# Side-chain replacements in an antibody Fv against the DEAF1 SAND domain

The target is the SAND domain of human deformed epidermal autoregulatory factor 1 homolog (DEAF1).

Target sequence: NWDPSVYDSELPVRCRNISGTLYKNRLGSGGRGRCIKQGENWYSPTEFEAMAGRASSKDWKRSIRYAGRPLQCLIQDGILN

Starting Fv, numbered sequentially along each chain: VH: QVQLQESGPGLVKPSETLSLTCTVSGFSVSDNVWHWVRQAPGKGLEWLGVILLEGLIEYNTPFTSRLTISVDTSKNQFSLKLSSVTAADTAVYYCAREEGLAFLHWGQGTLVTVSS VL: EIVLTQSPDFQSVTPKEKVTITCRASQSVNIFLHWYQQKPDQSPKLLIKHIKTLESGIPSRFSGSGSGTDFTLTINSLEAEDAATYYCQQSLGLPWTFGQGTKLEIK

Structure prediction before any mutation:
Amino acid sequence: NWDPSVYDSELPVRCRNISGTLYKNRLGSGGRGRCIKQGENWYSPTEFEAMAGRASSKDWKRSIRYAGRPLQCLIQDGILN
Amino acid sequence: QVQLQESGPGLVKPSETLSLTCTVSGFSVSDNVWHWVRQAPGKGLEWLGVILLEGLIEYNTPFTSRLTISVDTSKNQFSLKLSSVTAADTAVYYCAREEGLAFLHWGQGTLVTVSS
Amino acid sequence: EIVLTQSPDFQSVTPKEKVTITCRASQSVNIFLHWYQQKPDQSPKLLIKHIKTLESGIPSRFSGSGSGTDFTLTINSLEAEDAATYYCQQSLGLPWTFGQGTKLEIK
């Protein structure tokens, strides 16, 4: 079961030691769009993953997590596109 | 039911090493993010360090030369060692589980006194 | 390092009154601001996460608000059991830091 905050328009996410805020309305299909705010800057999921040292992974859905769970889980449950 | 329990000696002599263990039930130590936090008597909370997923460990800057955090997956425990202690290290030490980038579950805390 | 400054340090309050505690961050922490309650000889307890999201089991008289650098914890109708020390905490950047605490006592 998901914490109720999972349905907010903005989600706290983490990749390794880096935190950011995912804006659902800026996430396009296939991870398009600079939807993750960190500090004053905006990053695509793959750029955010690279910032955390996982550029070679090319699997942002598994590397980026909400509340300890991969974003892939949110996509599978229809919470993210 | 999630439980975190700190254990270790309550009295440590100056210049020696403070050693604590957090025993975890209800969650796998290897699948979660764990922190150590301390509180000197009558003072506020101070973050010490974190064990992130995949074995990445980060320490608060003043402690990088003295603090070691480690994991024992076979016992479902994680530990803290703080070397070269002084009276300033007297505090209640808490282990905590991170959820959603906040501290959701806390141990009861254990007081460690540094005294001759 | 992100410094969190709470106000006031101490407040003596009467039951049923509205209480506000502020937390100011030295730089923007976006949504990564959380509030804890700590009663004497107890571990801290998470009250509110991500500015305004009430943790399960926390009474609805507690609420949080704010944005960026300025945040507020509100207790809408204080009860005697709310006598405690309250801390804000940021998780945007390592090292994670806490405010210095606000102690509430009942008159």

All complexes here are computer models, and the outcomes drawn from them are predictions, not measurements.

## Round 1

Heavy-chain L52->Y and E98->Y with light-chain N30->H and K49->N give a large predicted loss. The original residues respectively touch target N17, pair with R14, hydrogen-bond to T21 and pair with D3. Afterward, the Fv cannot be placed reliably. Removing salt-bridging charges may contribute, but no replacement is isolated.

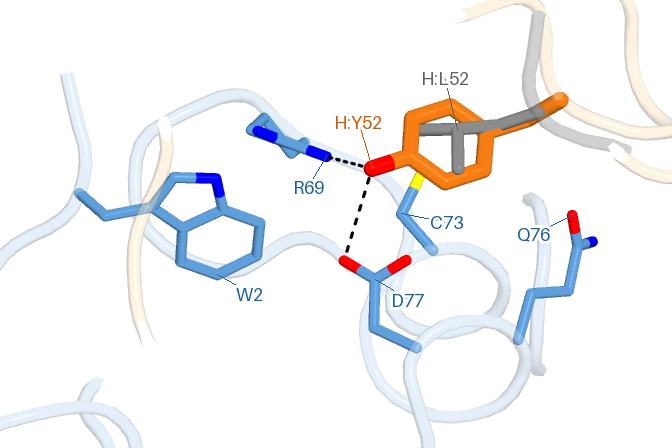
Heavy-chain L52->Y near target W2, R69 and Q76, with the old binder overlaid on the new pose (old side chain gray, new orange, target blue). In every panel, a dashed line is a polar contact in that particular model; the discussion ignores those that don't recur across predictions.

## Round 2

Light-chain W96->Q is predicted to impair binding severely. This CDR-L3 tryptophan only grazes target R14, yet glutamine leaves the pose uncertain. The large ring may support the surrounding loops.

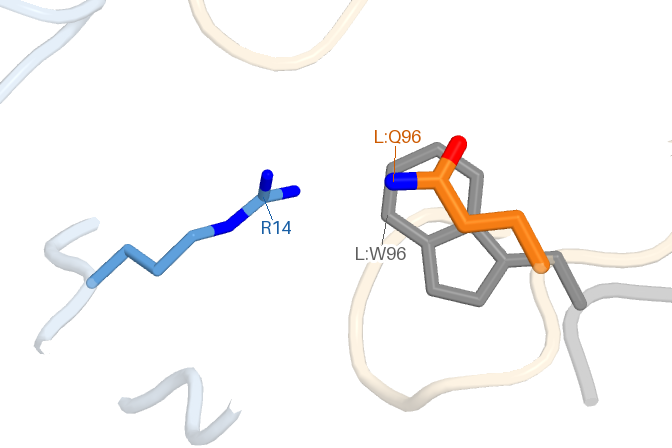
Light-chain W96->Q beside target R14.

## Round 3

Light-chain L92->F underperforms badly in silico. The CDR-L3 leucine makes marginal contact with target S19, and the bulkier phenylalanine yields no dependable complex, so the contacts offer no explanation.

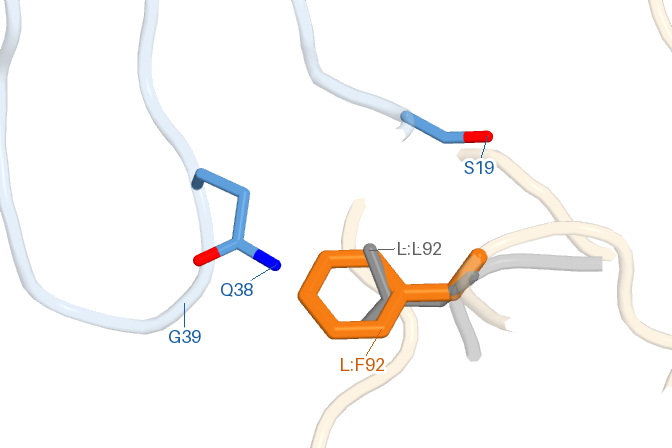
Light-chain L92->F near target S19, Q38 and G39.

## Round 4

Heavy-chain L53->E and L101->M with light-chain I31->L and T53->K bring a large predicted gain, and all enter the baseline.

In CDR-H2, heavy-chain E53 keeps leucine's contact with target R65 and adds a salt bridge to R14. In CDR-L2, light-chain K53 pairs with target D8, which the short threonine scarcely reaches. Flexible heavy-chain M101 adds target V13 to the existing P12 and R14 contacts, while light-chain L31 retains target T21 but releases P12. Better charge matching is a plausible cause, although the replacements share the credit.

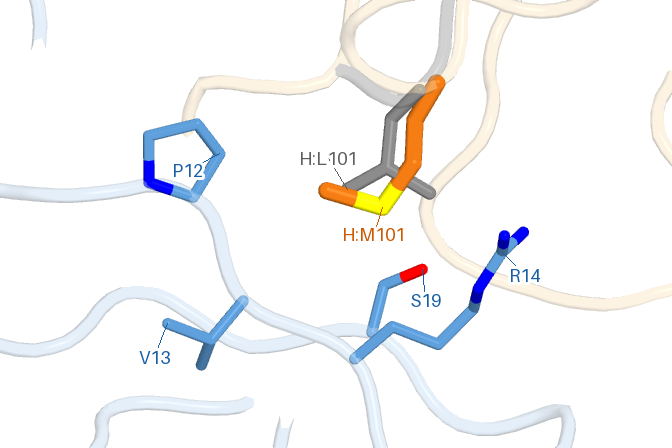
Heavy-chain L101->M beside target P12, V13 and R14.

## Round 5

Heavy-chain E53->D with light-chain N30->G, F32->W and S91->G is computed to be unfavorable. The shorter heavy-chain D53 pairs with target R65 instead of R14. Light-chain G30 loses the hydrogen bond to the target G39 backbone, while light-chain W32 gains target V13 and a bond to the G20 backbone. Light-chain G91 preserves its backbone bond to target S19, though glycine may loosen the loop.

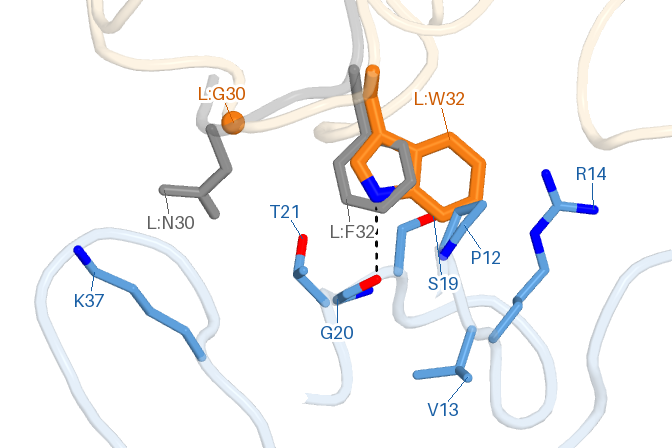
Light-chain F32->W and N30->G near target P12, V13, G20 and T21.

## Round 6

Heavy-chain E58->Y with light-chain F32->W, K53->H and L94->Q underperforms the baseline in silico. Light-chain H53 touches target S5 but trades the D8 salt bridge for a hydrogen bond. Heavy-chain Y58 and light-chain Q94 both stay against target N17. Light-chain W32 again reaches target V13, while heavy-chain M101 loses target P12, perhaps through crowding.

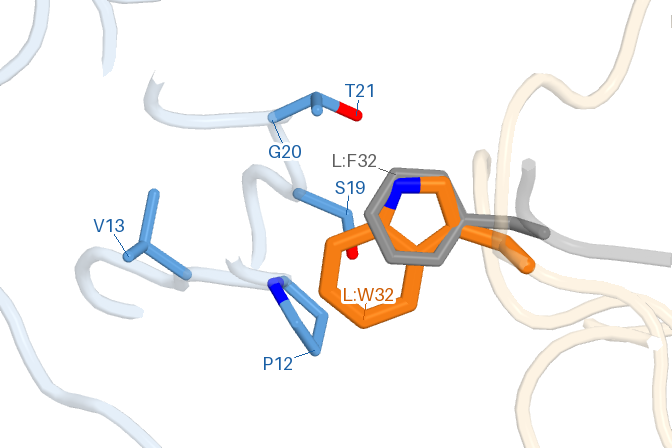
Light-chain F32->W beside target P12, V13, S19 and G20.

## Round 7

Heavy-chain G100->H is predicted to improve binding and joins the baseline. The CDR-H3 glycine has no lasting target contact, whereas histidine rests against target D3. Its polar ring probably fills unused space beside the acid, evidently outweighing the lost contact between light-chain L94 and target N17.

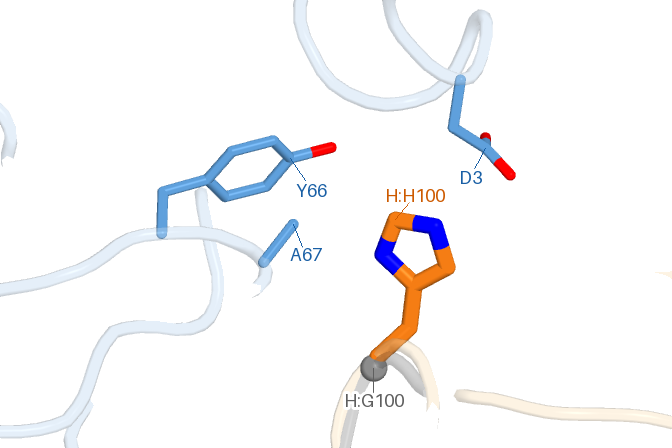
Heavy-chain G100->H near target D3, Y66 and A67.

## Round 8

Heavy-chain E58->Q with light-chain N30->E, S91->G and L92->F is predicted to be highly damaging. Local contacts hardly explain this: the replaced positions still meet target N17, G39, S19 and Q38, respectively, and light-chain E30 adds a hydrogen bond to target T21. Elsewhere, heavy-chain E54 loses a salt bridge to target R65, and heavy-chain L56 leaves target R16 and N17.

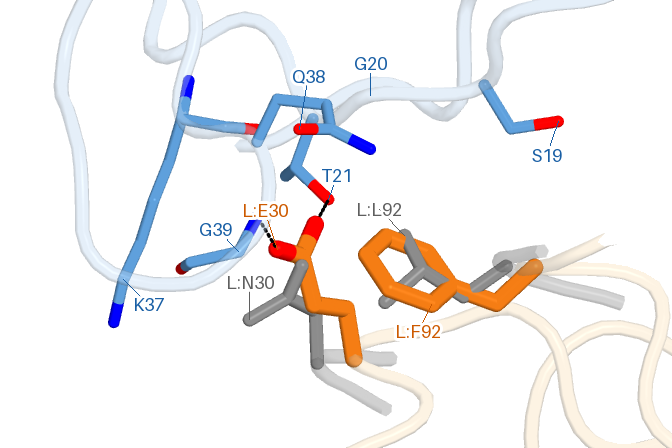
Light-chain N30->E and L92->F near target T21, Q38 and G39.

## Round 9

Heavy-chain E58->Q with light-chain L54->S, S91->G and L92->F produces a large predicted loss. Heavy-chain Q58 loses the hydrogen bond to target N17. Heavy-chain E53 also lets go of target R14, and heavy-chain E54 switches from target R65 to R16. Light-chain F92 adds target G39, light-chain G91 keeps its backbone bond, and light-chain position 54 remains out of contact. The disturbed CDR-H2 contacts may account for the cost.

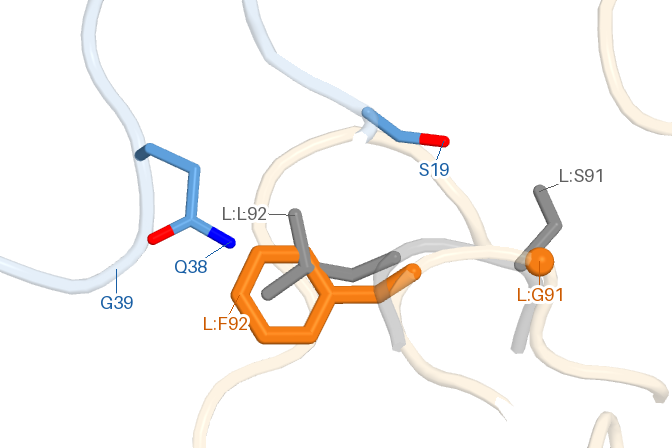
Light-chain L92->F and S91->G beside target S19, Q38 and G39.

## Round 10

Heavy-chain E58->Q and F103->L with light-chain N30->E and L92->F are predicted to be advantageous, and all carry forward. In CDR-L1, light-chain E30 keeps the bond to the target G39 backbone and adds bonds to T21's side chain and backbone, as suits a longer hydrogen-bond acceptor. Light-chain position 92 shifts from target Q38 to S19, and heavy-chain Q58 still bonds to target N17.

This design differs from Round 8 only in retaining light-chain S91 and carrying heavy-chain L103, which has no steady target contact. Either may act through loop shape.

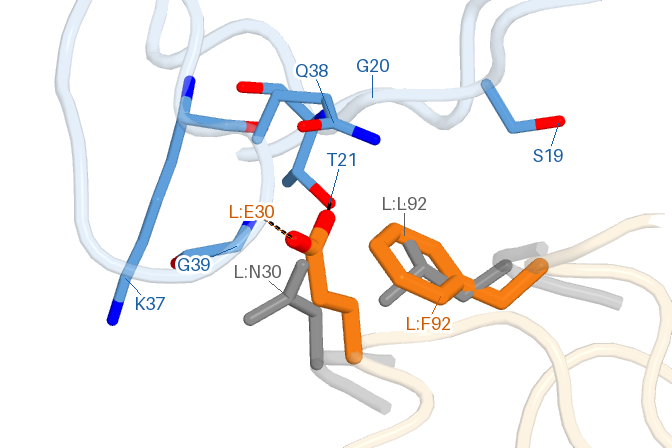
Light-chain N30->E and L92->F near target S19, T21 and G39.

## Round 11

Heavy-chain E53->L and H100->L with light-chain E30->N and K53->T are predicted to impair binding. The returns to starting residues remove the salt bridges to target R14 and D8 and the hydrogen bonds to T21. Heavy-chain L100 covers target D3, Y66 and A67 just as histidine now does, making the polar losses the likelier cause.

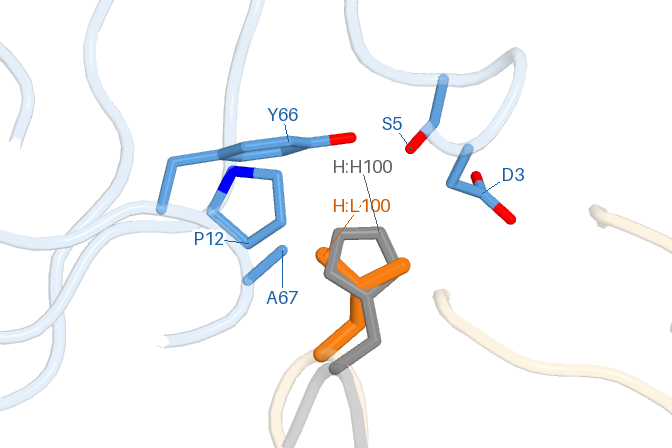
Heavy-chain H100->L beside target D3, Y66 and A67.

## Round 12

Light-chain L31->E is computed to be strongly unfavorable. Leucine lies across target E10, P12 and T21, while glutamate gives no trustworthy pose. An acid here probably sacrifices nonpolar packing and repels target E10.

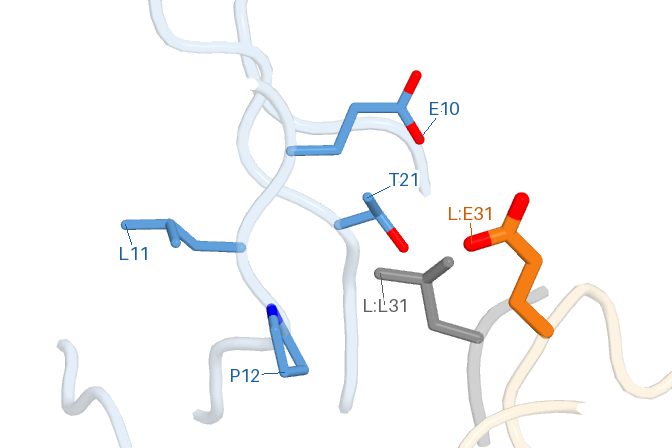
Light-chain L31->E near target E10, P12 and T21.

## Round 13

Light-chain K49->H registers a predicted loss. This framework lysine forms a salt bridge with target D3, which histidine merely brushes, and light-chain S91 also loses its bond to target S19. Shorter and mostly neutral, histidine seems to lack the necessary reach and charge.

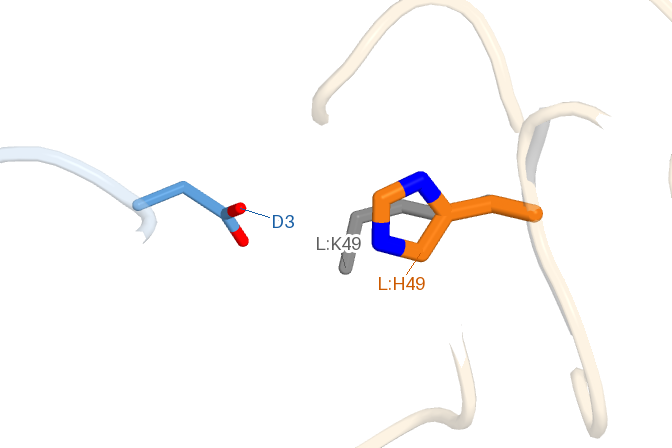
Light-chain K49->H beside target D3.

## Round 14

Heavy-chain H100->L and M101->F with light-chain E30->N and K53->T underperform in silico. Heavy-chain L100 preserves histidine's contacts, and heavy-chain F101 spreads beyond target R14 to P12, V13 and S19. The light-chain replacements, however, surrender the bonds to target T21 and the bridge to D8. Broader packing apparently fails to compensate.

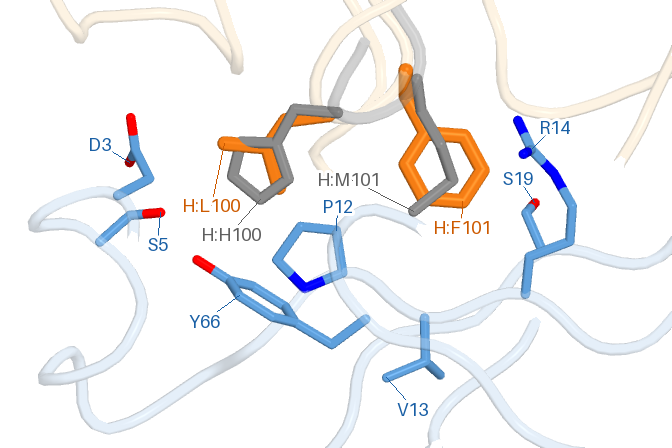
Heavy-chain H100->L and M101->F near target D3, P12, R14 and Y66.

## Round 15

Heavy-chain Q58->E and H100->F with light-chain K53->T and F92->Y are predicted to be very damaging. Heavy-chain F100 loses target Y66, and light-chain T53 abandons target S5 and D8. These losses may matter most, since heavy-chain E58 still bonds to target N17 and light-chain Y92 gains hydrogen bonds to target S19, Q38 and G39.

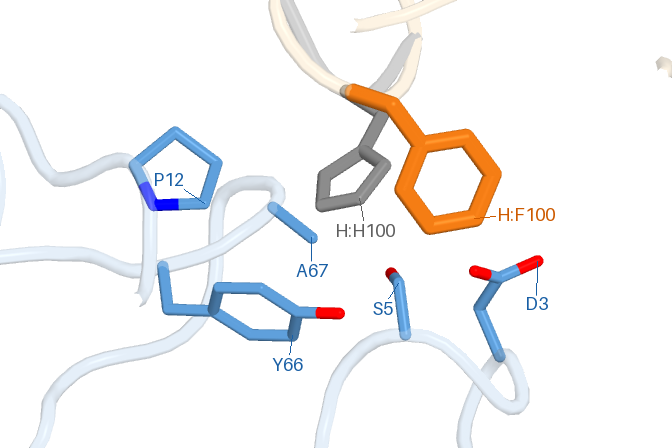
Heavy-chain H100->F beside target D3, Y66 and A67.

## Round 16

Heavy-chain Q58->E and L103->P with light-chain E30->G and F32->V lead to a steep predicted loss. Shrinking these CDR-L1 side chains removes the hydrogen bonds to target T21 and G39 and nearly all their packing over P12, S19 and G20. Heavy-chain E58 retains target N17. Heavy-chain P103 stays off the target but could distort CDR-H3.

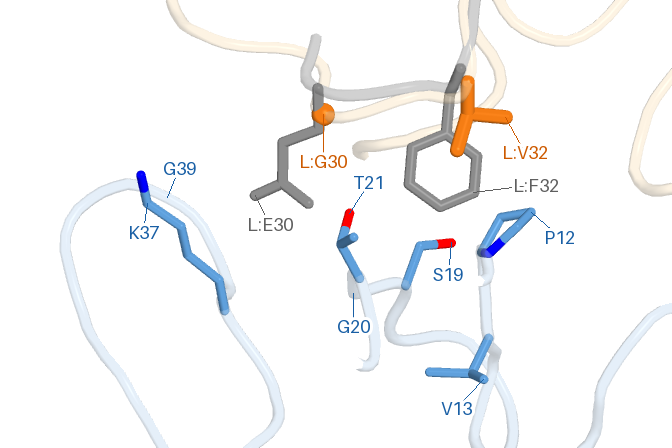
Light-chain F32->V and E30->G near target P12, G20, T21 and G39.

## Round 17

Heavy-chain E53->D and M101->F with light-chain K53->Y and F92->L are predicted to be tolerated, without displacing the baseline. Heavy-chain D53 pairs with target R65 rather than R14. Light-chain Y53 exchanges the target D8 salt bridge for a hydrogen bond and leans on P4 and S5, while light-chain L92 keeps target S19. Heavy-chain F101 adds target P12, V13, Y66 and A67, so gains and losses may cancel.

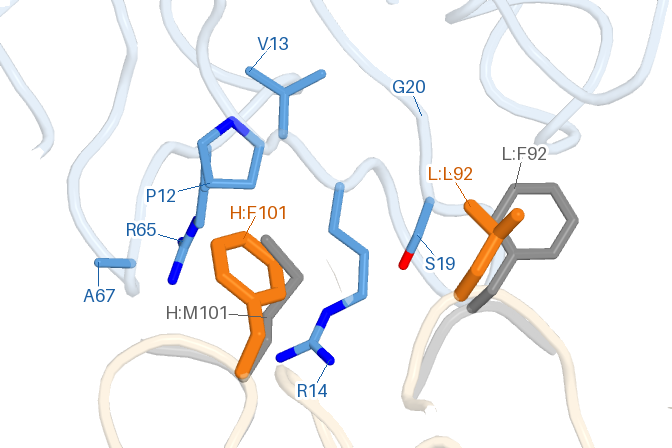
Heavy-chain M101->F and light-chain F92->L near target P12, R14, S19 and A67.

## Round 18

Light-chain F92->Y is computed to be roughly neutral and is not retained. Tyrosine swaps packing against target S19 for hydrogen bonds to S19, Q38 and G39. Meanwhile, light-chain K53, S91 and L94 lose contacts with target S5, S19 and N17, respectively, possibly offsetting the new bonds.

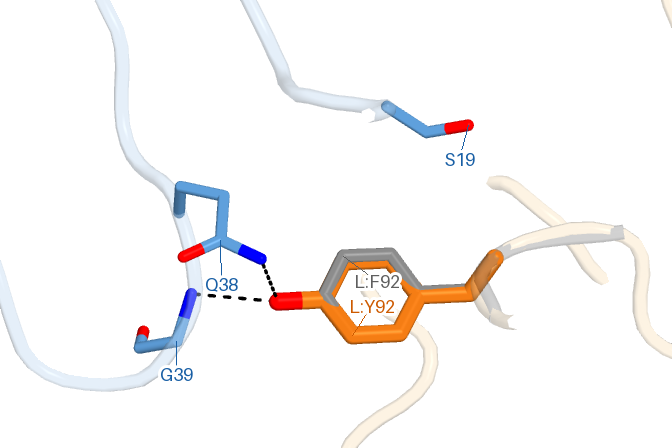
Light-chain F92->Y beside target S19, Q38 and G39.

## The final design and the target's preferences

The Round 10 design is the overall best, with a confidently modeled interface and a large predicted gain over the start. It carries heavy-chain L53->E, E58->Q, G100->H, L101->M and F103->L, plus light-chain N30->E, I31->L, T53->K and L92->F.

Final sequence: VH: QVQLQESGPGLVKPSETLSLTCTVSGFSVSDNVWHWVRQAPGKGLEWLGVILEEGLIQYNTPFTSRLTISVDTSKNQFSLKLSSVTAADTAVYYCAREEHMALLHWGQGTLVTVSS VL: EIVLTQSPDFQSVTPKEKVTITCRASQSVELFLHWYQQKPDQSPKLLIKHIKKLESGIPSRFSGSGSGTDFTLTINSLEAEDAATYYCQQSFGLPWTFGQGTKLEIK

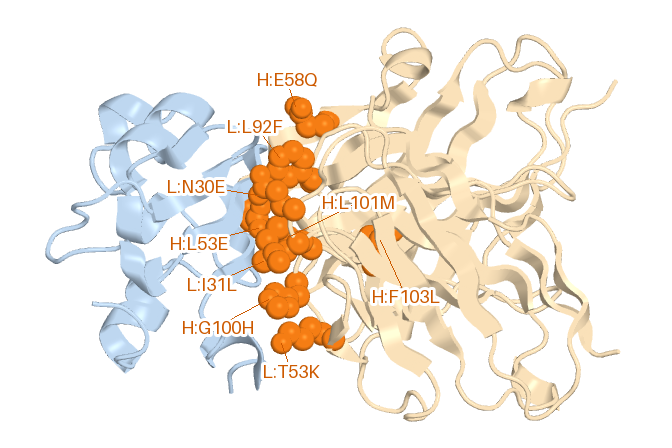
The final complex, with the target pale blue, the binder pale orange and side chains that differ from the start as orange spheres.

The predictions favor matched charges: heavy-chain E53 and E98 facing target R14, heavy-chain E54 facing target R54, and light-chain K49 and K53 facing target D3 and D8. Along target P12 to R14, they favor nonpolar side chains such as light-chain L31 and F32 and heavy-chain M101. Polar contacts complete the interface, with heavy-chain H100 at target D3, heavy-chain Q58 at target N17, and light-chain E30 at target T21 and G39. In this setting, light-chain position 92 accepts phenylalanine or tyrosine.

Single replacements argue against light-chain E31, H49 and Q96. Grouped replacements suggest, less firmly, avoiding light-chain G30, G91, V32, W32 and T53. Overall, the models favor preserving charge pairs and loop support over simply accumulating contacts.